# Nanobody substitutions against a GIY-YIG nuclease family protein

The target is a bacterial GIY-YIG nuclease family protein.

Target sequence: MYYLYVLKSLKDGKLYIGSTSDLRRRLSGHNEGKVQSTKTRTPFKLKYYEAYSAEKDTRRREAALKKDGRVPAQLKKRLSESLQ

Starting nanobody, numbered sequentially along its chain: QVQLQESGGGLEQPGGSLRLSCATSGVTFGILDIGWYRQAPGKQRELVATFYTGGTKNYADFVEGRFTISRDNAKNTVYLQMNGLRPEDTAVYYCHASRMPGVRGFVEDYWGQGTQVTVSS

In silico complex, binder last:
């Protein structure tokens, strides 16, 4: 299984979008400061994820969420509500 | 509804020990990832430890083996055993739980009200 995931930084309140084959291990890595791109933004909460059987679908979904206008409006609204 | 009730905070001397408890209610305990965060005055809230539903435990580097997270499924309670306390451990400690939505969806998360831990200098 491959996961697209969305984290919220408790430090800056902003999202981080990524993908992994092991969701809980990756989340632990972020919060232990072992991920270079996020180490200054710890800690994080997991807010949303999608599981796929194919890595390609996960990466396609990750790219879509990082670009405005490709995320279904309903998902964007729910992510905004979840962040409040 | 999920409810979290922390207890066990207090005042300790350096080198002392405290055991924090987080009692949960309103949901099947086994589907929660439960852990502890702390926040000192003027500082950002930081993760202390997490106990995942699969049994994996995660600790922040600053714990340095001094704290142990555990769970008692019969009591729906997660514990943080804090040994070797230092003045830097002074903070409000919050229980946090996450309910995972299966294959996809929003993660529901819940916070306790916090319990104060004070370690005299």
């Amino acid at each position: 299984m491959y996961y697209l995931y969305v984290l919220k930084s408790l430090k800056d309140g902003k999202l981080y979008i990524g993908s992994t084959s092991d969701l809980r291990r990756r989340l632990s890595g972020h919060n232990e400061g072992k991920v270079q791109s996020t180490k200054t933004r710890t800690p994080f909460k997991l807010k949303y994820y999608e599981a796929y059987s194919a890595e390609k679908d996960t990466r396609r979904r990750e790219a879509a969420l990082k670009k405005d206008g490709r995320v279904p409006a309903q998902l964007k609204k729910r992510l905004s509500e979840s962040l409040q | 509804q999920v409810q979290l009730q922390e207890s066990g905070g207090g005042l300790e001397q350096p080198g002392g020990s405290l055991r924090l408890s987080c009692a949960t209610s309103g949901v099947t305990f086994g589907i929660l990832d439960i852990g502890w965060y702390r926040q000192a005055p003027g500082k950002q809230r930081e993760l202390v430890a997490t106990f995942y539903t699969g049994g994996t435990k995660n600790y922040a580097d600053f714990v340095e083996g001094r704290f142990t997270i555990s769970r008692d499924n019969a009591k729906n309670t997660v514990y943080l055993q804090m040994n070797g306390l230092r003045p830097e451990d002074t903070a409000v400690y919050y229980c946090h739980a996450s309910r995972m939505p299966g294959v996809r969806g929003f993660v529901e998360d819940y916070w306790g009200q916090g319990t104060q831990v004070t370690v005299s200098s």

All structures and outcomes here are computed predictions, not experimental measurements.

## Mutant 1

What happens on changing the binder's threonine 53 to serine, asparagine 58 to tyrosine and aspartate 109 to tyrosine?

The modelled interface deteriorates. In the parent, here the starting design, Thr53 hydrogen-bonds to target Arg24, Asn58 rests against target Ser28 and Glu32, and Asp109 forms salt bridges with target Lys45 and Lys47. The mutant cannot be placed reliably, so its contacts are unknown and no single substitution can be blamed.

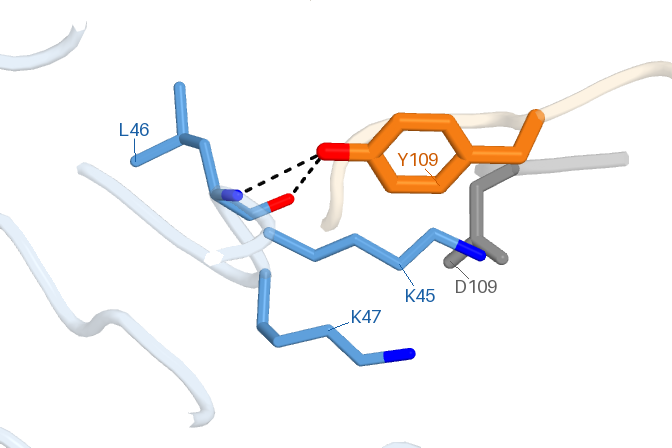
Aspartate 109 to tyrosine near target Lys45, Leu46 and Lys47, with the old side chain gray, the new one orange and target residues blue. Here and below, any dashes link polar atoms that lie close in one sampled model; only those that persist from model to model count as bonds in the text.

## Mutant 2

How does CDR3 respond to methionine 100 to leucine, proline 101 to glycine and valine 107 to alanine?

The modelled interface deteriorates sharply, leaving no dependable pose. All three original residues touch target Tyr49, and Met100 and Val107 also reach target Leu46. Smaller side chains and a looser backbone may weaken this nonpolar cover.

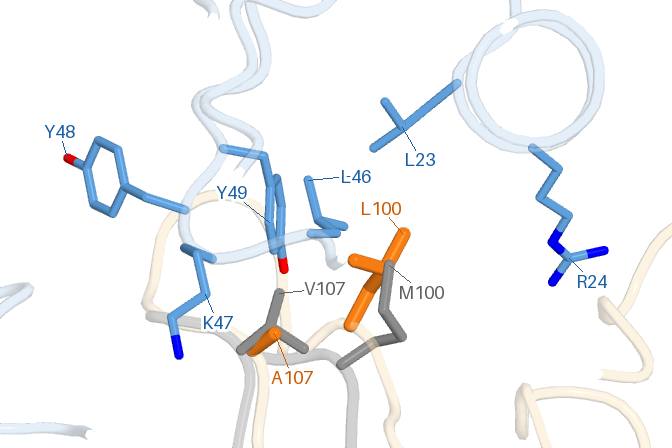
Methionine 100 to leucine and valine 107 to alanine near target Leu46, Lys47 and Tyr49.

## Mutant 3

What follows from aspartate 33 to glutamate in CDR1, with threonine 53 to serine and asparagine 58 to tyrosine in CDR2?

The modelled interface holds about level, and the parent stays. The binder shifts: Glu33 lacks the aspartate's salt bridge to target Arg24, Ser53 keeps a hydrogen bond to that arginine, and Tyr58 moves against target Pro43. New contacts from binder Ile31, Leu32 and Leu47 seem to offset those lost by framework Tyr37 and Gln44.

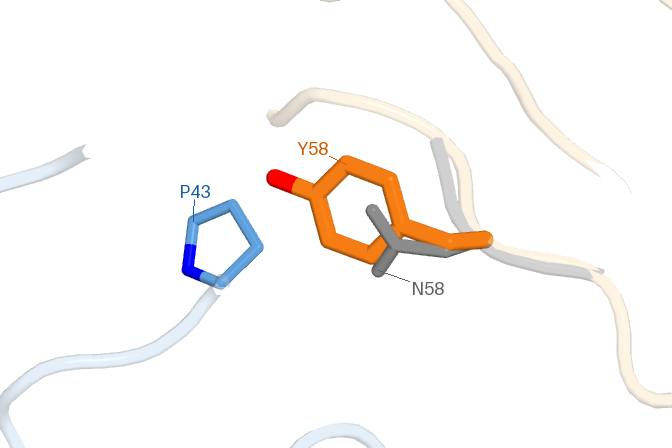
Asparagine 58 to tyrosine near target Pro43, with the old binder laid onto the new pose.

## Mutant 4

What does glycine 105 to phenylalanine do in CDR3?

A large deterioration of the modelled interface follows, and the pose becomes uncertain. Gly105 hydrogen-bonds backbone to backbone with Tyr49, in a target strand. That close approach may leave no room for a side chain, or require glycine's backbone freedom.

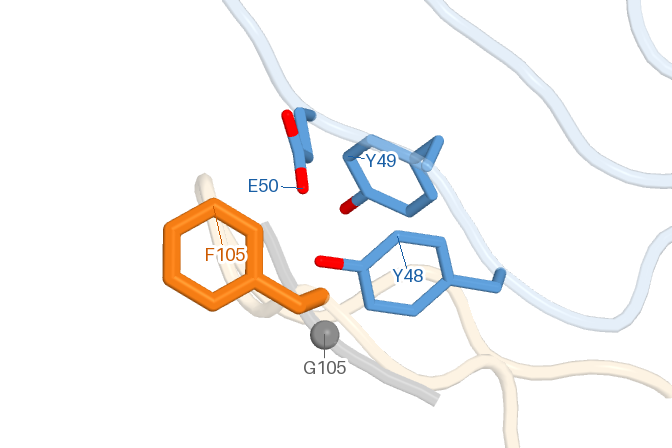
Glycine 105 to phenylalanine near target Tyr48, Tyr49 and Glu50.

## Mutant 5

How do the binder's aspartate 33 to glutamate and asparagine 58 to tyrosine fare as a pair?

The modelled interface is essentially unchanged in quality, so neither is kept. The pose shifts as in mutant 3, with Glu33 only grazing target Phe44 and Lys45, and Tyr58 meeting target Pro43. Serine versus threonine at binder position 53 apparently matters little here.

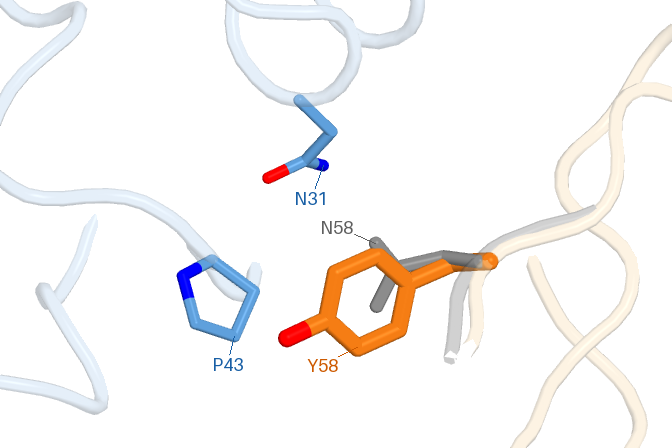
Asparagine 58 to tyrosine near target Asn31 and Pro43, with the old binder laid onto the new pose.

## Mutant 6

What comes of combining the binder's threonine 53 to serine, valine 103 to leucine and aspartate 109 to tyrosine?

The modelled interface improves, and this mutant becomes the parent. Tyr109 trades two salt bridges for packing against target Lys45 and Leu46 and a hydrogen bond to the Leu46 backbone. Leu103 preserves backbone pairing with target Ala51, while Ser53 only brushes target Arg24, and framework Tyr37 and Gln44 lose contact. The tyrosine may contribute, but it also appears in mutant 1, so credit belongs to the combination.

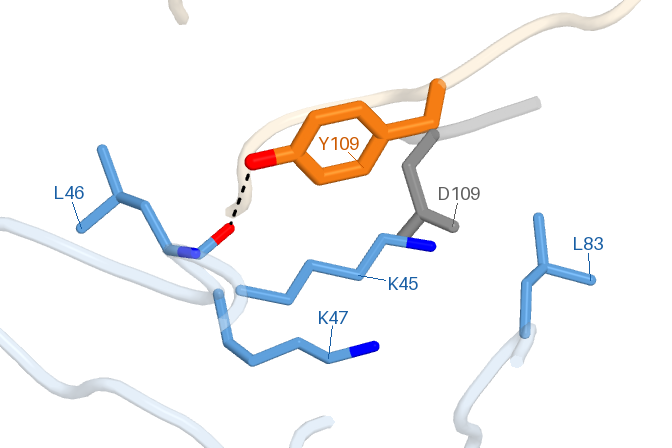
Aspartate 109 to tyrosine near target Lys45, Leu46, Lys47 and Leu83.

## Mutant 7

What is the effect of glycine 102 to proline with glycine 105 to alanine in CDR3?

The modelled interface deteriorates severely, with no trustworthy placement. Both glycines hydrogen-bond to target Tyr49 through their backbones. Proline restricts the backbone and alanine adds a methyl group, so either could disturb the fit.

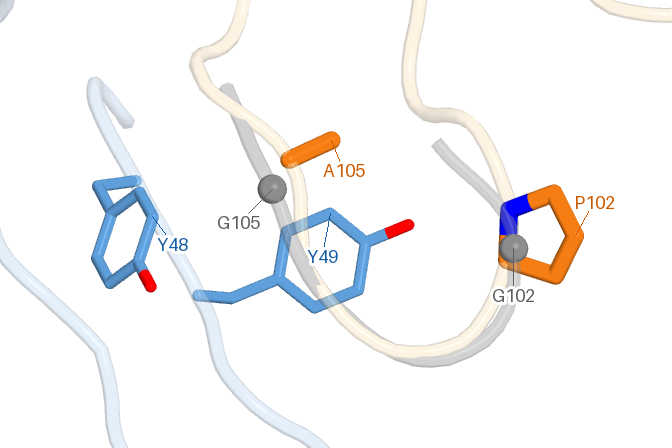
Glycine 102 to proline and glycine 105 to alanine near target Tyr48 and Tyr49.

## Mutant 8

What happens with tyrosine 109 to arginine in CDR3?

This time the modelled interface deteriorates. Arg109 still touches target Lys45, but loses the tyrosine's packing and hydrogen bond with target Leu46. It also brings a positive charge close to the lysine, probably adding repulsion.

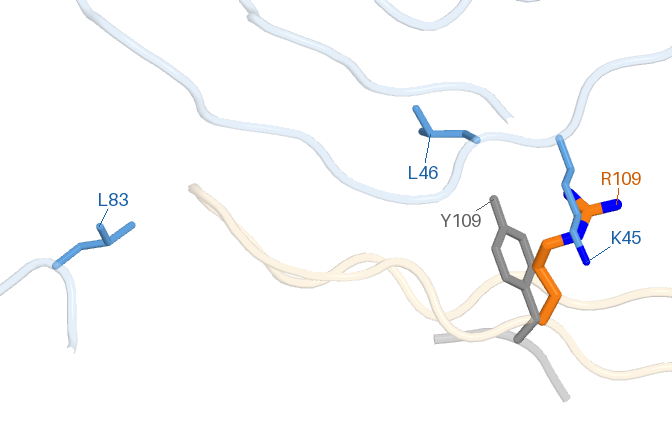
Tyrosine 109 to arginine near target Lys45, Leu46 and Leu83.

## Mutant 9

How does phenylalanine 106 to threonine affect CDR3's fit?

The modelled interface deteriorates greatly, and no pose is reliable. Phe106 nestles among target Tyr48 and the helix residues Leu75, Arg78 and Leu79. Small, polar threonine probably cannot fill this largely hydrophobic site.

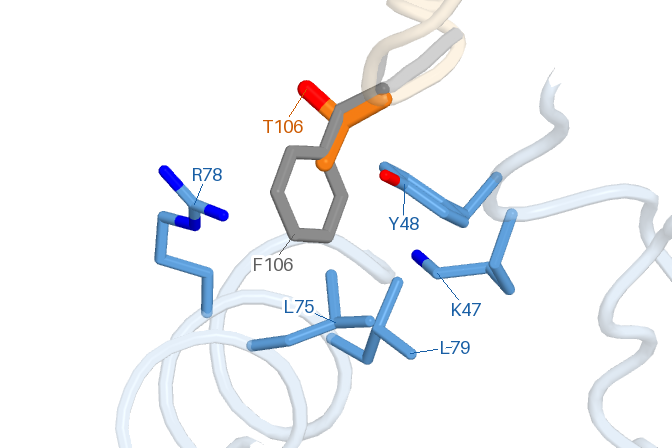
Phenylalanine 106 to threonine near target Tyr48, Leu75, Arg78 and Leu79.

## Mutant 10

What results from arginine 104 to serine with glycine 105 to proline in CDR3?

The result is a steep deterioration of the modelled interface, with placement in doubt. Serine cannot reproduce Arg104's salt bridge to target Glu50, and proline lacks the amide hydrogen that glycine can offer for pairing with target Tyr49. Their separate effects are unresolved.

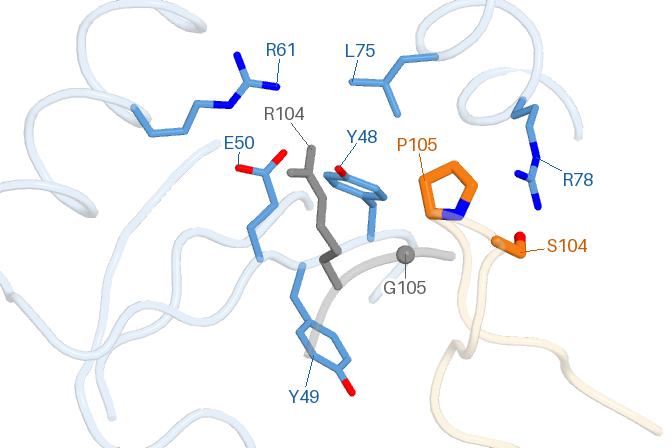
Arginine 104 to serine and glycine 105 to proline near target Tyr48, Tyr49 and Glu50, with the mutant laid onto the parent's pose.

## Mutant 11

What about the binder's aspartate 33 to asparagine, phenylalanine 106 to tyrosine and valine 107 to isoleucine?

The modelled interface deteriorates markedly, and the pose is unresolved. Asn33 lacks the charge for a salt bridge to target Arg24, Tyr106 adds a hydroxyl to a ring that sat among target leucines, and Ile107 adds bulk where valine pairs with target Lys47. Any of these could be responsible.

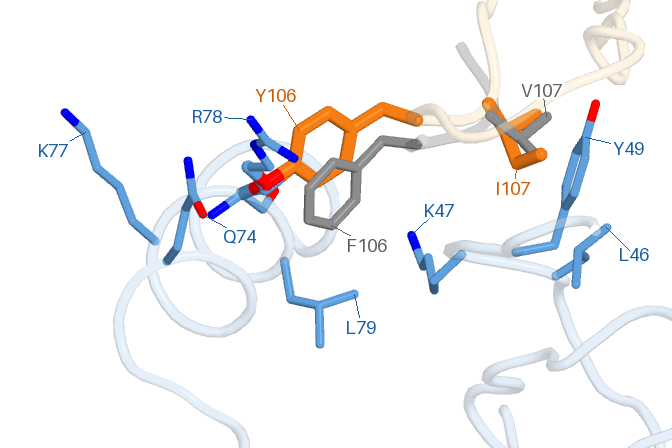
Phenylalanine 106 to tyrosine and valine 107 to isoleucine near target Leu46, Lys47, Tyr49, Arg78 and Leu79.

## Mutant 12

Where does glycine 105 to isoleucine leave the binder?

The modelled interface deteriorates drastically, without a credible pose. Phenylalanine and isoleucine each do this alone, and the mutants containing alanine or proline here fare similarly. Backbone pairing with target Tyr49 therefore seems to need glycine.

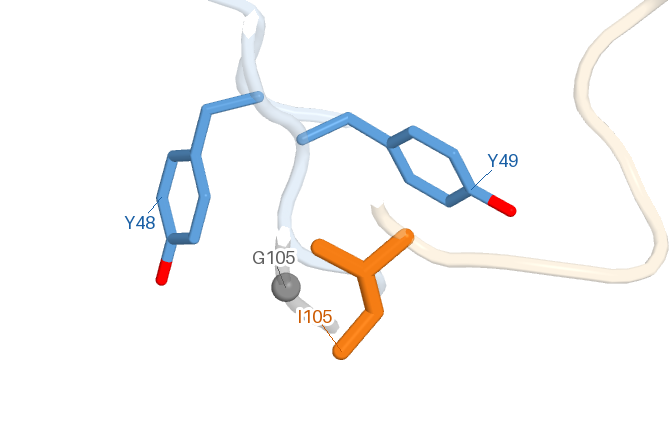
Glycine 105 to isoleucine near target Tyr48 and Tyr49.

## Mutant 13

What does tyrosine 52 to tryptophan do in CDR2?

There is no appreciable change in the modelled interface, and tyrosine stays. Both rings lie against target Arg24, and the larger one finds no additional partner.

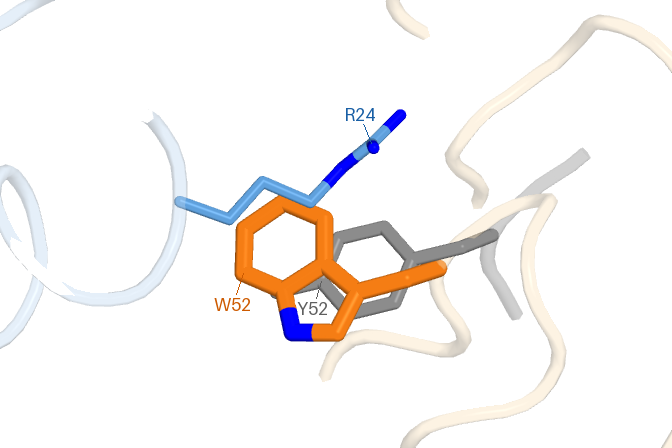
Tyrosine 52 to tryptophan near target Arg24.

## Mutant 14

How does the design respond to serine 98 to glycine in CDR3?

The modelled interface improves greatly, giving a new parent. Neither residue makes steady target contact. Elsewhere, binder Leu32 gains packing against target Leu46, Asp33 switches its salt bridge from target Arg24 to Lys45, and Tyr52 leaves Arg24. Glycine may let the loops settle differently, though the contacts do not establish how.

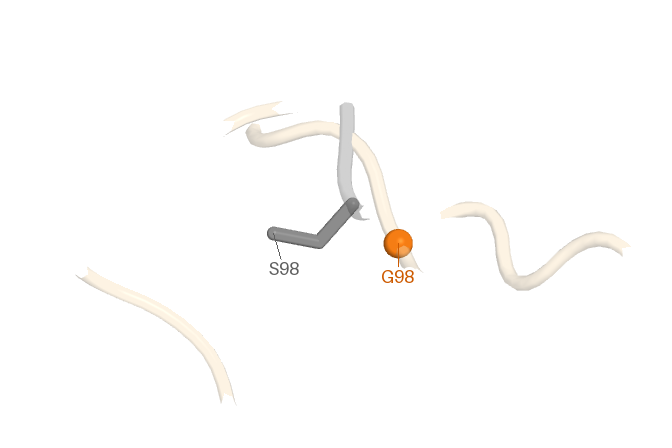
Serine 98 to glycine, with no target residue close enough to be drawn.

## Mutant 15

What follows from the binder's isoleucine 31 to glutamate, tyrosine 52 to serine and proline 101 to leucine?

The modelled interface deteriorates substantially. Glu31 turns a glancing contact with target Arg24 into a salt bridge, and Ser53 gains a hydrogen bond to that arginine's backbone. However, Ser52 loses the tyrosine's contact with target Asn31, Leu101 trades packing against target Tyr49 for a backbone hydrogen bond, and Asp33 loses its bridge to target Lys45. The losses apparently outweigh the new polar contacts.

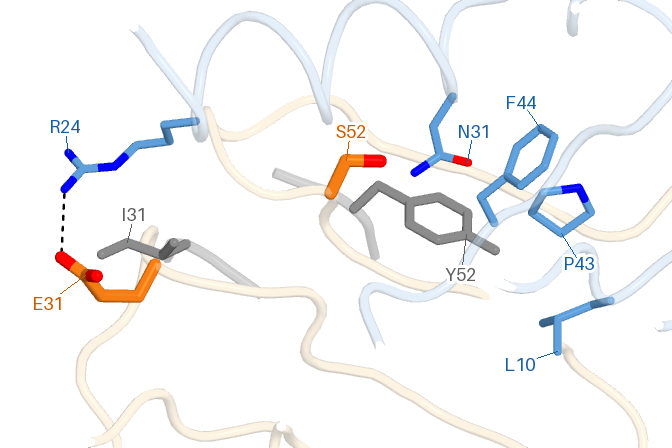
Isoleucine 31 to glutamate and tyrosine 52 to serine near target Arg24, Asn31 and Phe44.

## Mutant 16

What happens with threonine 56 to alanine and asparagine 58 to tyrosine in CDR2?

The modelled interface improves, and both substitutions are kept. Ala56 gives up threonine's hydrogen bond to target Glu32 but rests against Ser28 and Glu32, and the backbones of binder Gly55 and Ala56 now hydrogen-bond to target Ser28. Tyr58 lies against target Pro43, which asparagine only skimmed. CDR2 may sit more snugly, although neither substitution is tested alone.

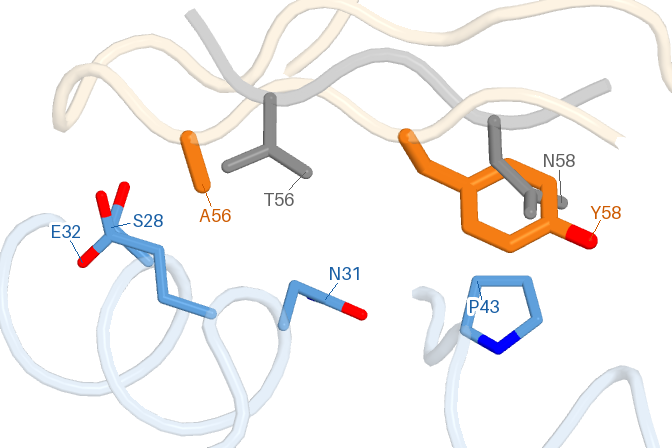
Threonine 56 to alanine and asparagine 58 to tyrosine near target Ser28, Asn31, Glu32 and Pro43.

## What the predictions favor

Mutant 16 is the best design, with a confidently modelled interface greatly improved over the start. It carries Ser53, Ala56, Tyr58, Gly98, Leu103 and Tyr109.

Final sequence: QVQLQESGGGLEQPGGSLRLSCATSGVTFGILDIGWYRQAPGKQRELVATFYSGGAKYYADFVEGRFTISRDNAKNTVYLQMNGLRPEDTAVYYCHAGRMPGLRGFVEYYWGQGTQVTVSS

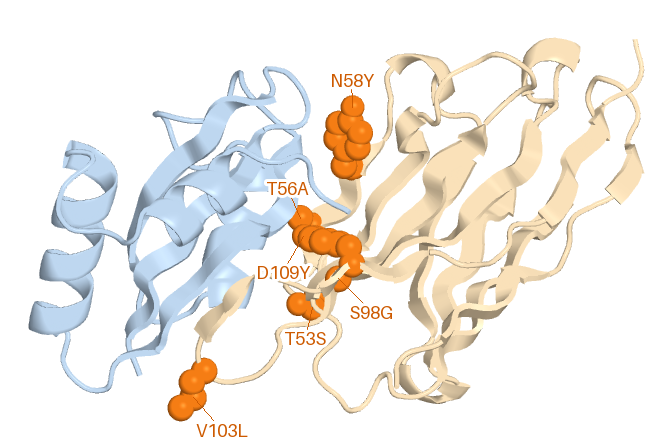
The final complex, with the target pale blue, the binder pale orange and side chains that differ from the start as orange spheres.

The predictions favor a CDR3 whose positions 103, 105 and 107 pair through their backbones with target Ala51, Tyr49 and Lys47. The clearest side-chain preferences are glycine at binder positions 98 and 105, phenylalanine at 106 for the site around target Leu75 and Leu79, and tyrosine over arginine at 109, beside target Lys45.

Less directly tested are the binder's nonpolar Met100, Pro101 and Val107 over target Tyr49, and the salt bridges from its Arg104 and Asp33 to target Glu50 and Lys45. In CDR2, the predictions favor an aromatic ring at 52, small residues at 54 to 56 beside target Ser28, and, together with Ala56, tyrosine at 58 against target Pro43.

They argue against adding a side chain at binder position 105, shrinking the hydrophobic CDR3 contacts, or placing positive charge next to target Lys45.